# A minibinder against a bacterial GAF domain-containing protein

A helical threonine, flanked by a tryptophan and a short run of strand, lay at the centre of the site on the target, a bacterial GAF domain-containing protein. All structures and outcomes described here were computed, and none was measured by experiment.

Target sequence: MTALTTDPVTSVDRLAEIAALDLFSPAAQTVLDRFARRAAQHLGLPVGLITVVLDDAQVMAGAHGLAGWMAQTRGVPLEWSFCRTPVATGKRHVITNAAVDATQRDNPLVTLEGVRCYAGSPLVTSRGQVLGTCCVLGNDPREFTADELRSLDLMAAEVVAQLEATREDPRG

Starting binder, 68 residues: LLEKYRKDMDNPDNSFIGIPQAVQELLDSGNVTEEDIEELEEMIEEASKNYPKFWKIQGPKLLEKLRN

Computed backbone of the complex, before any changes:
């Protein structure tokens, strides 16, 4: 049963694609921070992120609205990442209230940082690899409309288009 | 100075919290010594045993803040 031995998060092809893109430079961070801000402001939530999911941790390659240690580290252990679900499924993931979600209520992002809502759209490359998400988070339970979720999907596509355009110019 | 953050790192996940807190405390002190930087480098190296890809990316960025 190949599905039990294959974890999309640890896929060699996916991790190689992450390594081939400019995701972590200061120039990339400037661009991705702007996308994170657009997502947060458009959906009316305090936190927006452009995440890249490695096999050990989630990196917040773009961020808006982080405070404290998260603003400095810009990352969490993989085990805390809500974004591993969109990476594994290739599909948008929505959590209306993480505090009552059976799988997430004990997550340190919920218990220590008070996260309650999440919506994350996958960053799918032209080669079909999912890098991470364009996502938003908040400290109150929140329903998301179909239009809001569609907008988040469109922003995720714009992020990927920007990243792939940069890769086609090796001089940066 | 940094010993309290080293004890928190018995749980490897705590490195994501303790290391940036140590960096911020050093920045706030206004008196960052070479010994402080070396201790932080050791903490990052220890954290890298469990999170090698993450700290390869973010470790240098945090250390650079101390060298401004």
């Amino acid at each position: 049963m190949t599905a039990l031995t294959t974890d999309p998060v640890t896929s060699v092809d996916r991790l190689a694609e992450i390594a081939a893109l400019d995701l972590f430079s200061p120039a990339a961070q400037t661009v991705l921070d702007r996308f994170a801000r657009r997502a947060a402001q458009h959906l009316g939530l305090p936190v927006g992120l452009i995440t890249v999911v490695l096999d050990d941790a989630q990196v917040m390659a773009g961020a808006h609205g982080l405070a404290g240690w998260m603003a400095q580290t810009r990352g969490v252990p993989l085990e805390w990442s809500f974004c591993r679900t969109p990476v594994a499924t290739g599909k948008r993931h929505v959590i209306t209230n993480a505090a009552v979600d059976a799988t997430q209520r004990d997550n340190p992002l919920v218990t220590l940082e008070g996260v309650r809502c999440y919506a994350g759209s996958p960053l799918v490359t032209s080669r079909g690899q999912v890098l991470g998400t364009c996502c938003v988070l908040g400290n109150d339970p929140r329903e998301f409309t179909a239009d809001e979720l569609r907008s988040l999907d469109l922003m995720a596509a714009e992020v990927v288009a920007q990243l792939e355009a940069t890769r086609e110019d090796p001089r940066g | 100075l940094l010993e309290k953050y080293r004890k928190d790192m018995d749980n490897p996940d705590n490195s994501f919290i303790g290391i940036p807190q140590a960096v911020q405390e050093l920045l706030d002190s206004g008196n960052v010594t070479e010994e402080d930087i070396e201790e932080l480098e050791e903490m990052i190296e220890e954290a890298s045993k469990n999170y090698p890809k993450f700290w390869k990316i973010q470790g240098p960025k945090l250390l650079e803040k101390l060298r401004n």

The binder met that threonine, Thr73, with helices 2 and 4. Each mutant was compared with the parent, meaning the best design up to that point, and mutations were carried forward only where stated.

## The central patch and helix 4

The first mutant changed phenylalanine 16 to aspartate and lysine 61 to arginine. Phe16, in helix 2, had rested against the target's Ala57, Thr73, Gly75, Val76 and Pro77, with a backbone hydrogen bond to Thr73. Lys61, in helix 4, had hydrogen-bonded to the backbone of target Phe24. The mutant was predicted to be a far worse binder. It could not be placed reliably, possibly because a charge suited the uncharged patch poorly, although the two mutations were not separated here.

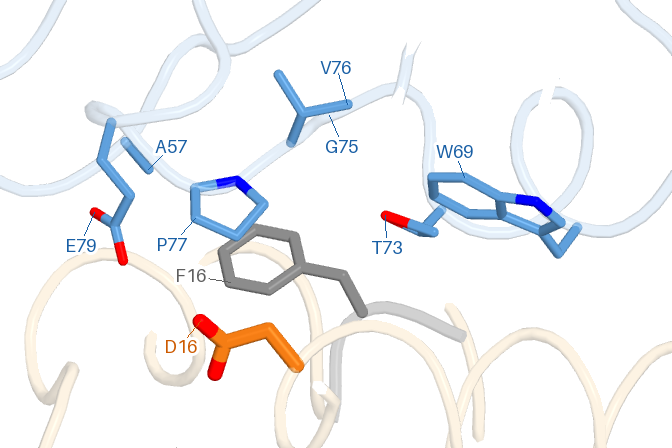
Phenylalanine 16 to aspartate near target Ala57, Thr73 and Pro77, with the old side chain gray, the new one orange and target residues blue. Throughout, dashed lines are the polar contacts of just the one model drawn; only those that persist from model to model count as bonds in the text.

Proline 52 to leucine altered the start of helix 4, where the proline had only grazed target Asp56. The mutation was predicted to strongly disfavor complex formation. No dependable binding mode emerged. So slight a contact did not explain this, but the proline may have set the local backbone shape.

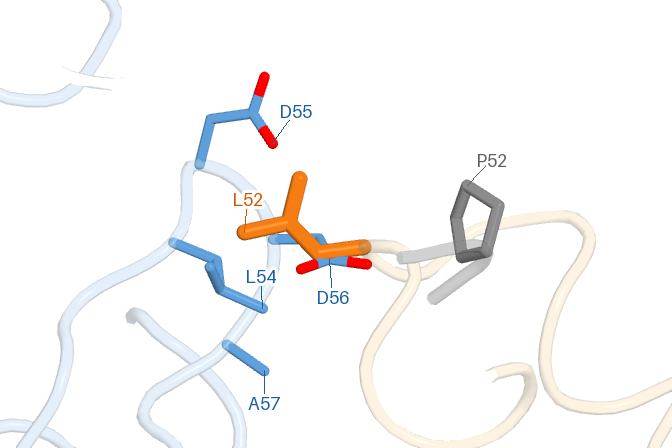
Proline 52 to leucine, laid onto the parent's pose beside target Leu54, Asp55, Asp56 and Ala57.

Isoleucine 57 to phenylalanine enlarged a helix 4 side chain that had leaned on target Phe24. Predicted affinity went down. The new ring still met Phe24, so the contacts gave no clear reason; the smaller, branched shape may simply have fitted better.

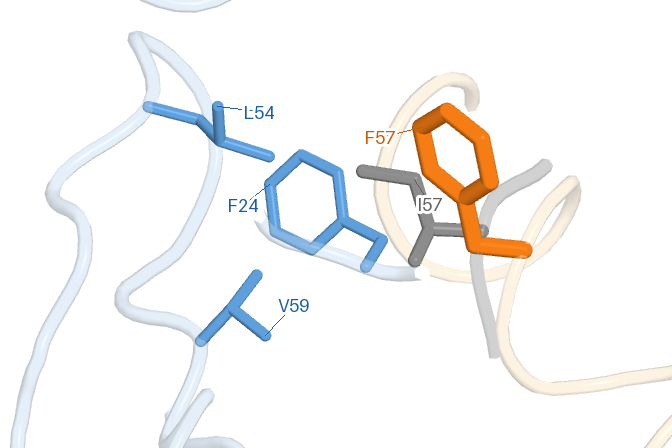
Isoleucine 57 to phenylalanine, with target Phe24, Leu54 and Val59.

Phenylalanine 54 to glycine removed a helix 4 ring that had nestled among target Ala57, Val59, Thr73, Arg74 and Gly75, while its backbone bonded to Asp56. With this mutation, modelled affinity fell sharply. Glycine kept the backbone bond but none of the packing, and the binder's Phe16 stopped packing against Thr73. New contacts from binder Asp13 and Ile17 to target Trp80 apparently could not replace the lost nonpolar surface.

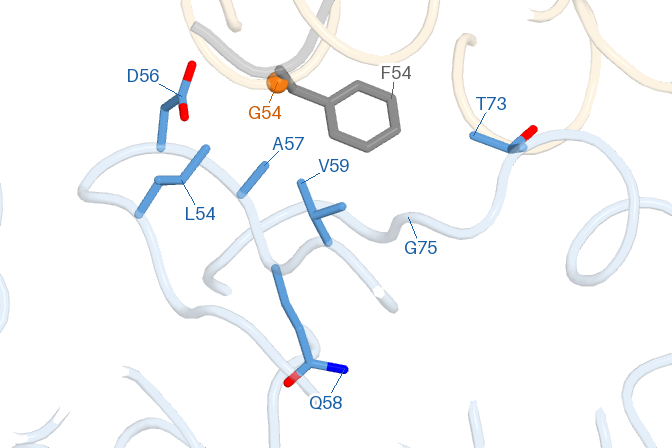
Phenylalanine 54 to glycine, with target Asp56, Ala57, Val59, Thr73 and Gly75.

Phenylalanine 16 to asparagine put a neutral amide where the ring had covered target Ala57, Thr73 and Gly75 through Pro77. If this mutation was made, the binder was expected to bind far worse. As with aspartate, no reliable pose was found, which suggested that the patch needed a large nonpolar partner and that avoiding charge was not enough.

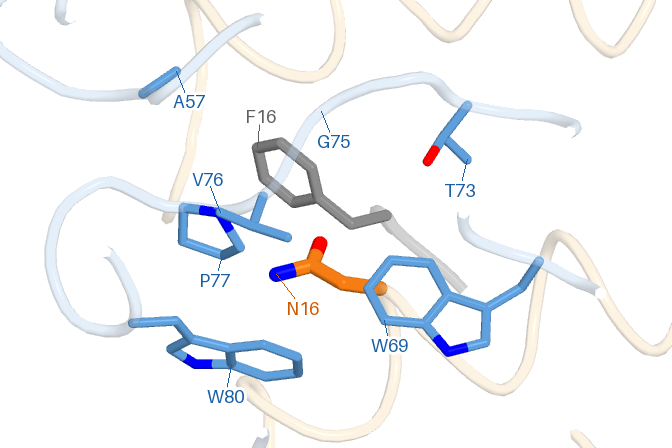
Phenylalanine 16 to asparagine, with target Ala57, Thr73, Gly75, Val76 and Pro77.

## Helix 2 and the target's tryptophans

Aspartate 13 to glutamine changed a residue that had lain against target Pro77 and Trp80, near the like charge of Glu79. Applied to the parent, it favored predicted binding and was carried forward. Gln13 kept the packing and hydrogen-bonded to Trp80, which the binder's Ile17 now also touched. Either longer reach or relief of charge repulsion could have accounted for this result.

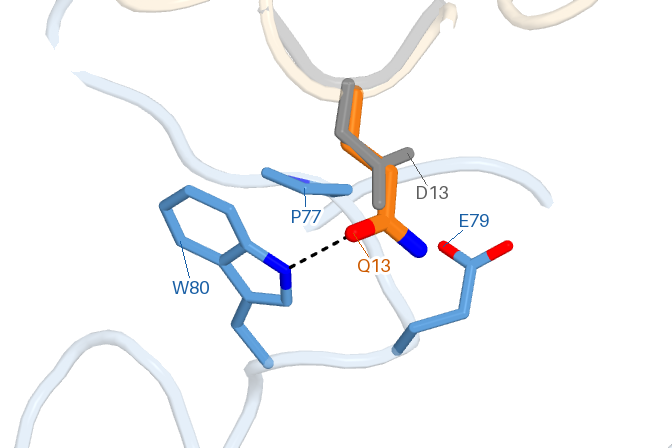
Aspartate 13 to glutamine, with target Pro77, Glu79 and Trp80.

Proline 20 to glycine removed a ring within helix 2 that, in the parent, had touched target Trp69 and Gln72. The mutant was predicted to be a better binder and became the parent. The Gly20 backbone hydrogen-bonded to target Thr73, binder Val23 and Gln24 settled against target Gln72, and binder Gln13 reached target Glu79. Glycine usually costs helix stability, but here its small size probably let the helix lie closer.

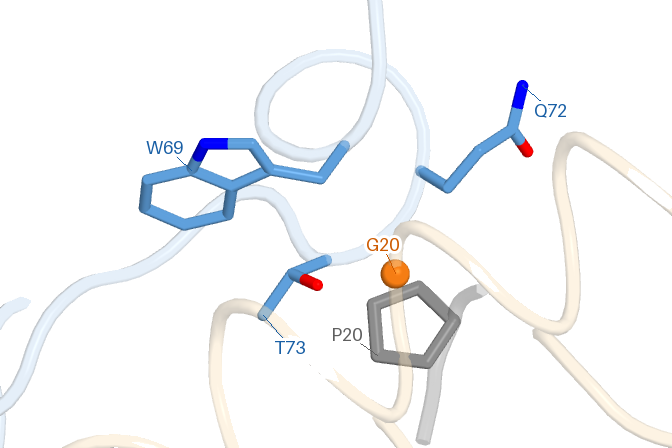
Proline 20 to glycine, with target Trp69, Gln72 and Thr73.

## The N-terminal region, outside the contact surface

Leucine 1 to glycine, at the chain's tip, came with aspartate 8 to methionine in helix 1. Neither old residue had made lasting contact with the target. The pair was predicted to favor complex formation, and both mutations were kept. The new residues made no lasting contact either, so the interface did not explain the gain, and neither could be credited alone.

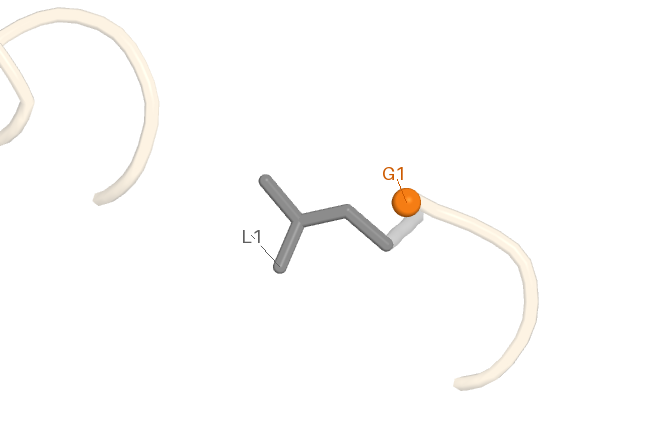
Leucine 1 to glycine, with no target residue near enough to be drawn.

## Along the face of helix 2

Glutamine 13 to glutamate was paired with asparagine 14 to aspartate. Gln13 had touched target Pro77, Glu79 and Trp80, hydrogen-bonding to the last, while Asn14 had only brushed Trp80. Predicted affinity stayed about flat. Glu13 kept the packing and the hydrogen bond despite the nearby charge of Glu79, and Asp14 remained peripheral.

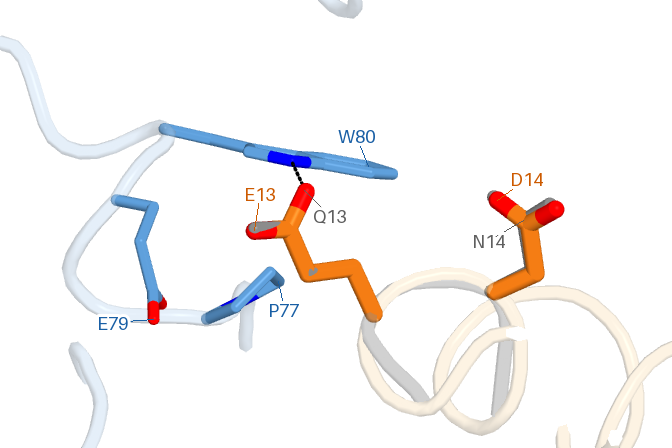
Glutamine 13 to glutamate and asparagine 14 to aspartate, with target Pro77, Glu79 and Trp80.

Glutamine 21 to methionine and leucine 27 to alanine altered residues that had skimmed target Trp69 and Gln72, respectively. With the binder so modified, its computed affinity held roughly steady. Met21 lay against Trp69, while Ala27 lost touch with the target and binder Leu62 came away from Gln72. These changes may have cancelled, or each may have mattered little.

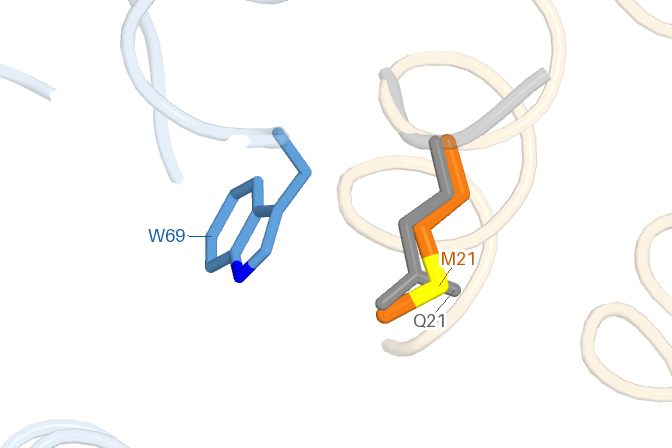
Glutamine 21 to methionine, with target Trp69.

Glutamine 13 to glutamate was also made alone, at the contact with target Pro77, Glu79 and Trp80. With this mutation, the binder was expected to bind about equally well. The packing and the Trp80 hydrogen bond again survived. Since glutamate has aspartate's charge and glutamine's length, the earlier gain at this position probably owed more to reach than to charge.

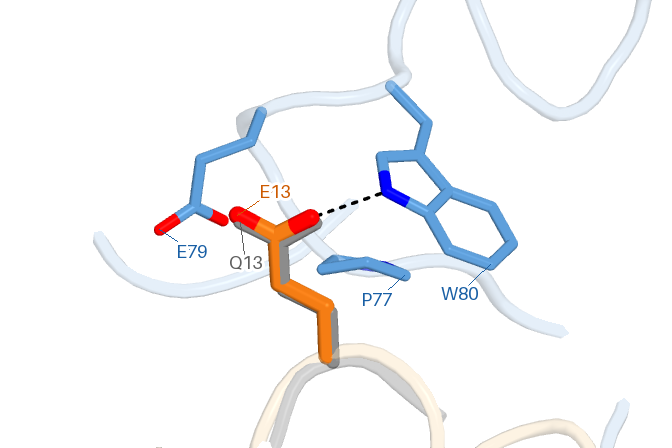
Glutamine 13 to glutamate, with target Pro77, Glu79 and Trp80.

Glycine 20 to asparagine added a side chain where the backbone had bonded to target Thr73. Applied to the parent, it disfavored predicted binding. Asn20 touched target Trp69 and Gln72, but the Thr73 bond was gone. The binder also lost Ile17's contact with Trp80, along with Val23's packing and Gln24's hydrogen bond at Gln72. Even a modest side chain seemed to prop the helix away.

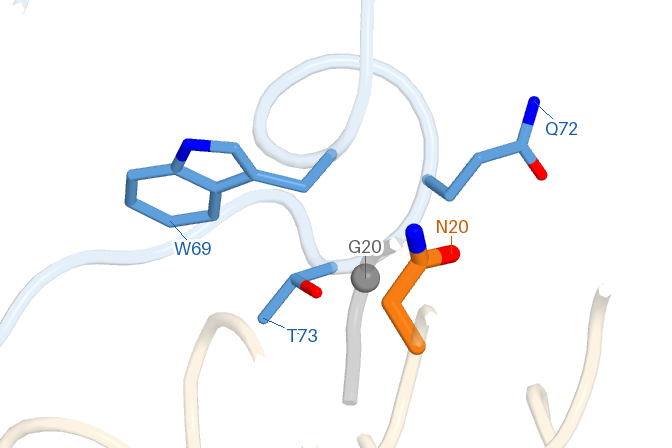
Glycine 20 to asparagine, with target Trp69, Gln72 and Thr73.

Glutamine 21 to glutamate put a charge on a residue that had scarcely reached target Trp69. It was probably a neutral change for predicted binding. Glu21 packed against Trp69 much as methionine had, suggesting that this rim contact contributed little.

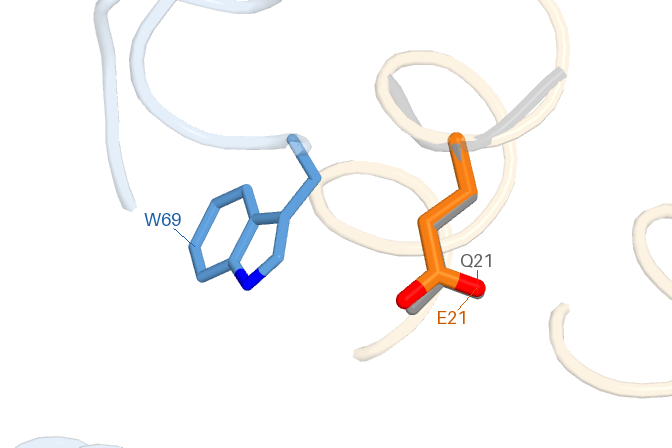
Glutamine 21 to glutamate, with target Trp69.

## Both helices around target Thr73 and Phe24

Glycine 20 to phenylalanine was combined with glutamine 58 to methionine. Gly20 had bonded to target Thr73, and Gln58, in helix 4, to that residue's backbone. The pair was predicted to heavily disfavor complex formation. Phe20 lay on target Gly68, Trp69 and Gln72, while Met58 only grazed Gln72, Thr73 and Arg74. Both hydrogen bonds vanished, as did the same neighbouring contacts lost with Asn20. Crowding at position 20 probably contributed, but methionine's share was unknown.

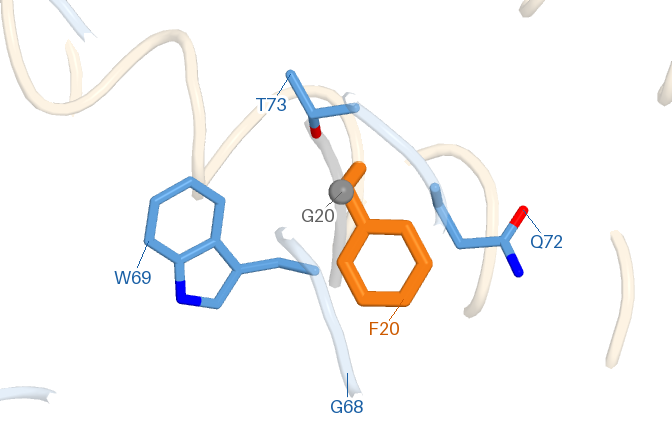
Glycine 20 to phenylalanine, with target Gly68, Trp69, Gln72 and Thr73.

Lysine 61 to arginine, now alone, exchanged the basic group that had bonded to the backbone of target Phe24. Predicted affinity was essentially level. Arginine kept that bond and added packing against Phe24, so either long donor seemed adequate. This also pointed to position 16 as the source of the first mutant's decline.

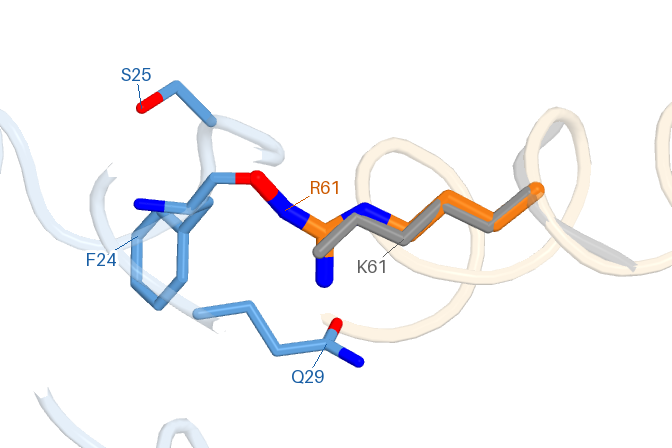
Lysine 61 to arginine, with target Phe24, Ser25 and Gln29.

Isoleucine 19 to valine shortened a helix 2 residue that had made only glancing contact with target Thr73. Through this mutation, modelled affinity held about steady. Valine was just as marginal, and binder Gln21 gained packing against target Trp69. The missing carbon had probably done little at the interface.

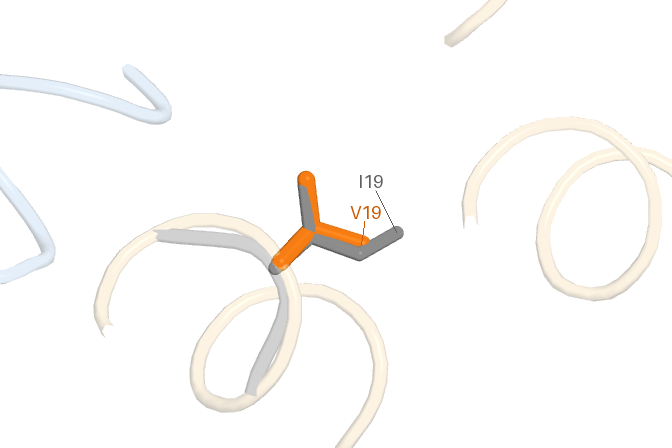
Isoleucine 19 to valine, with no target residue near enough to be drawn.

Tyrosine 51 to lysine came with glutamine 58 to tryptophan. Tyr51, in the loop before helix 4, had rested on target Asp56 and Pro77, and Gln58 had bonded to the Thr73 backbone. If both were made, the binder was expected to bind worse. Lys51 kept the packing and added a hydrogen bond to the Asp56 backbone and a salt bridge to target Glu79. Trp58 kept the Thr73 bond and touched target Phe24, Val59, Thr73 and Arg74. However, binder Phe16 and Gly20 lost their backbone bonds to Thr73, and Phe16 its packing there. The added contacts may have come at the cost of seating helix 2, though neither mutation was isolated.

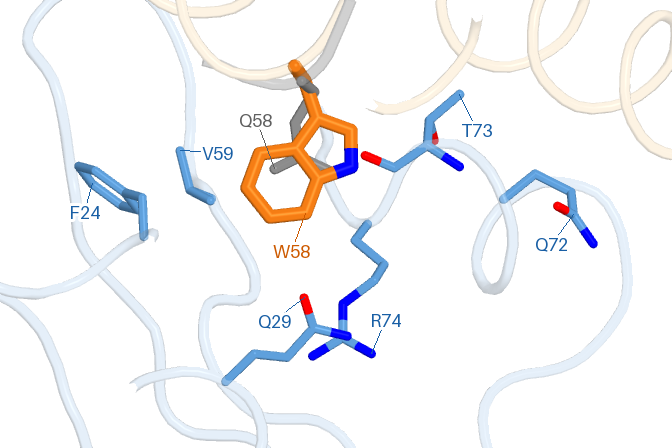
Glutamine 58 to tryptophan, with target Phe24, Val59, Thr73 and Arg74.

Glycine 20 to tyrosine and glutamine 58 to valine replaced two hydrogen-bond partners of target Thr73. Applied to the parent, they greatly disfavored predicted binding. The binder adopted a different pose, with Tyr20 against target Leu54 and bonded to Asp55, and Val58 against target Pro77. The original arrangement probably could not accommodate the pair.

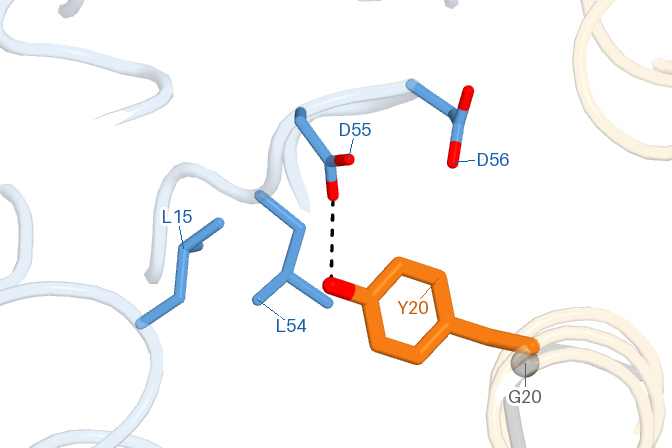
Glycine 20 to tyrosine, with the parent laid onto the new pose near target Leu15, Leu54, Asp55 and Asp56.

## The whole interface

The best design carried leucine 1 to glycine, aspartate 8 to methionine, aspartate 13 to glutamine and proline 20 to glycine. It was predicted to bind far better than the start, with a confidently modelled interface.

Final binder: GLEKYRKMMDNPQNSFIGIGQAVQELLDSGNVTEEDIEELEEMIEEASKNYPKFWKIQGPKLLEKLRN

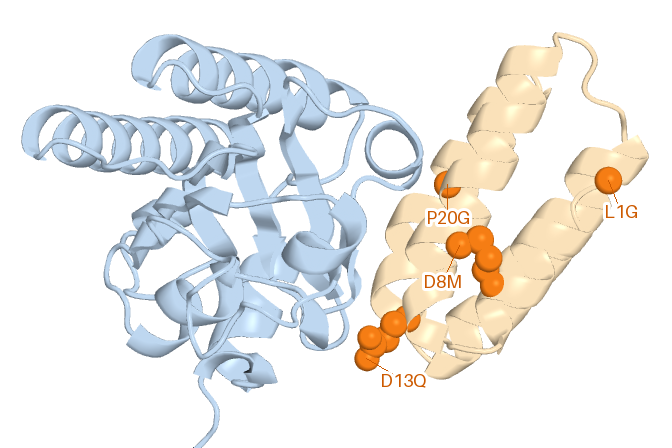
The final complex, with the target pale blue, the binder pale orange and side chains that differ from the start as orange spheres.

The predictions favored a binder anchored by large nonpolar rings, Phe16 and Phe54, over the target patch around Ala57, Thr73 and Gly75. They favored glycine at binder position 20, with Phe16, Gly20 and Gln58 all hydrogen-bonding to target Thr73. Binder position 13 did best with glutamine or glutamate, long enough to bond to target Trp80. Beside target Phe24, isoleucine was preferred to phenylalanine at 57, and lysine or arginine served at 61. Further contacts, never mutated directly, included binder Lys53's salt bridge to target Asp55, Ile17's packing on target Trp69 and Trp80, and hydrogen bonds from binder Gln24 and Lys65 to target Gln72.

The predictions argued against small or polar replacements for the two anchors, leucine in place of binder Pro52, and added bulk at position 20. Extra contacts at the rim brought no clear benefit, and mutants that gained contacts while giving up hydrogen bonds to target Thr73 fared worse.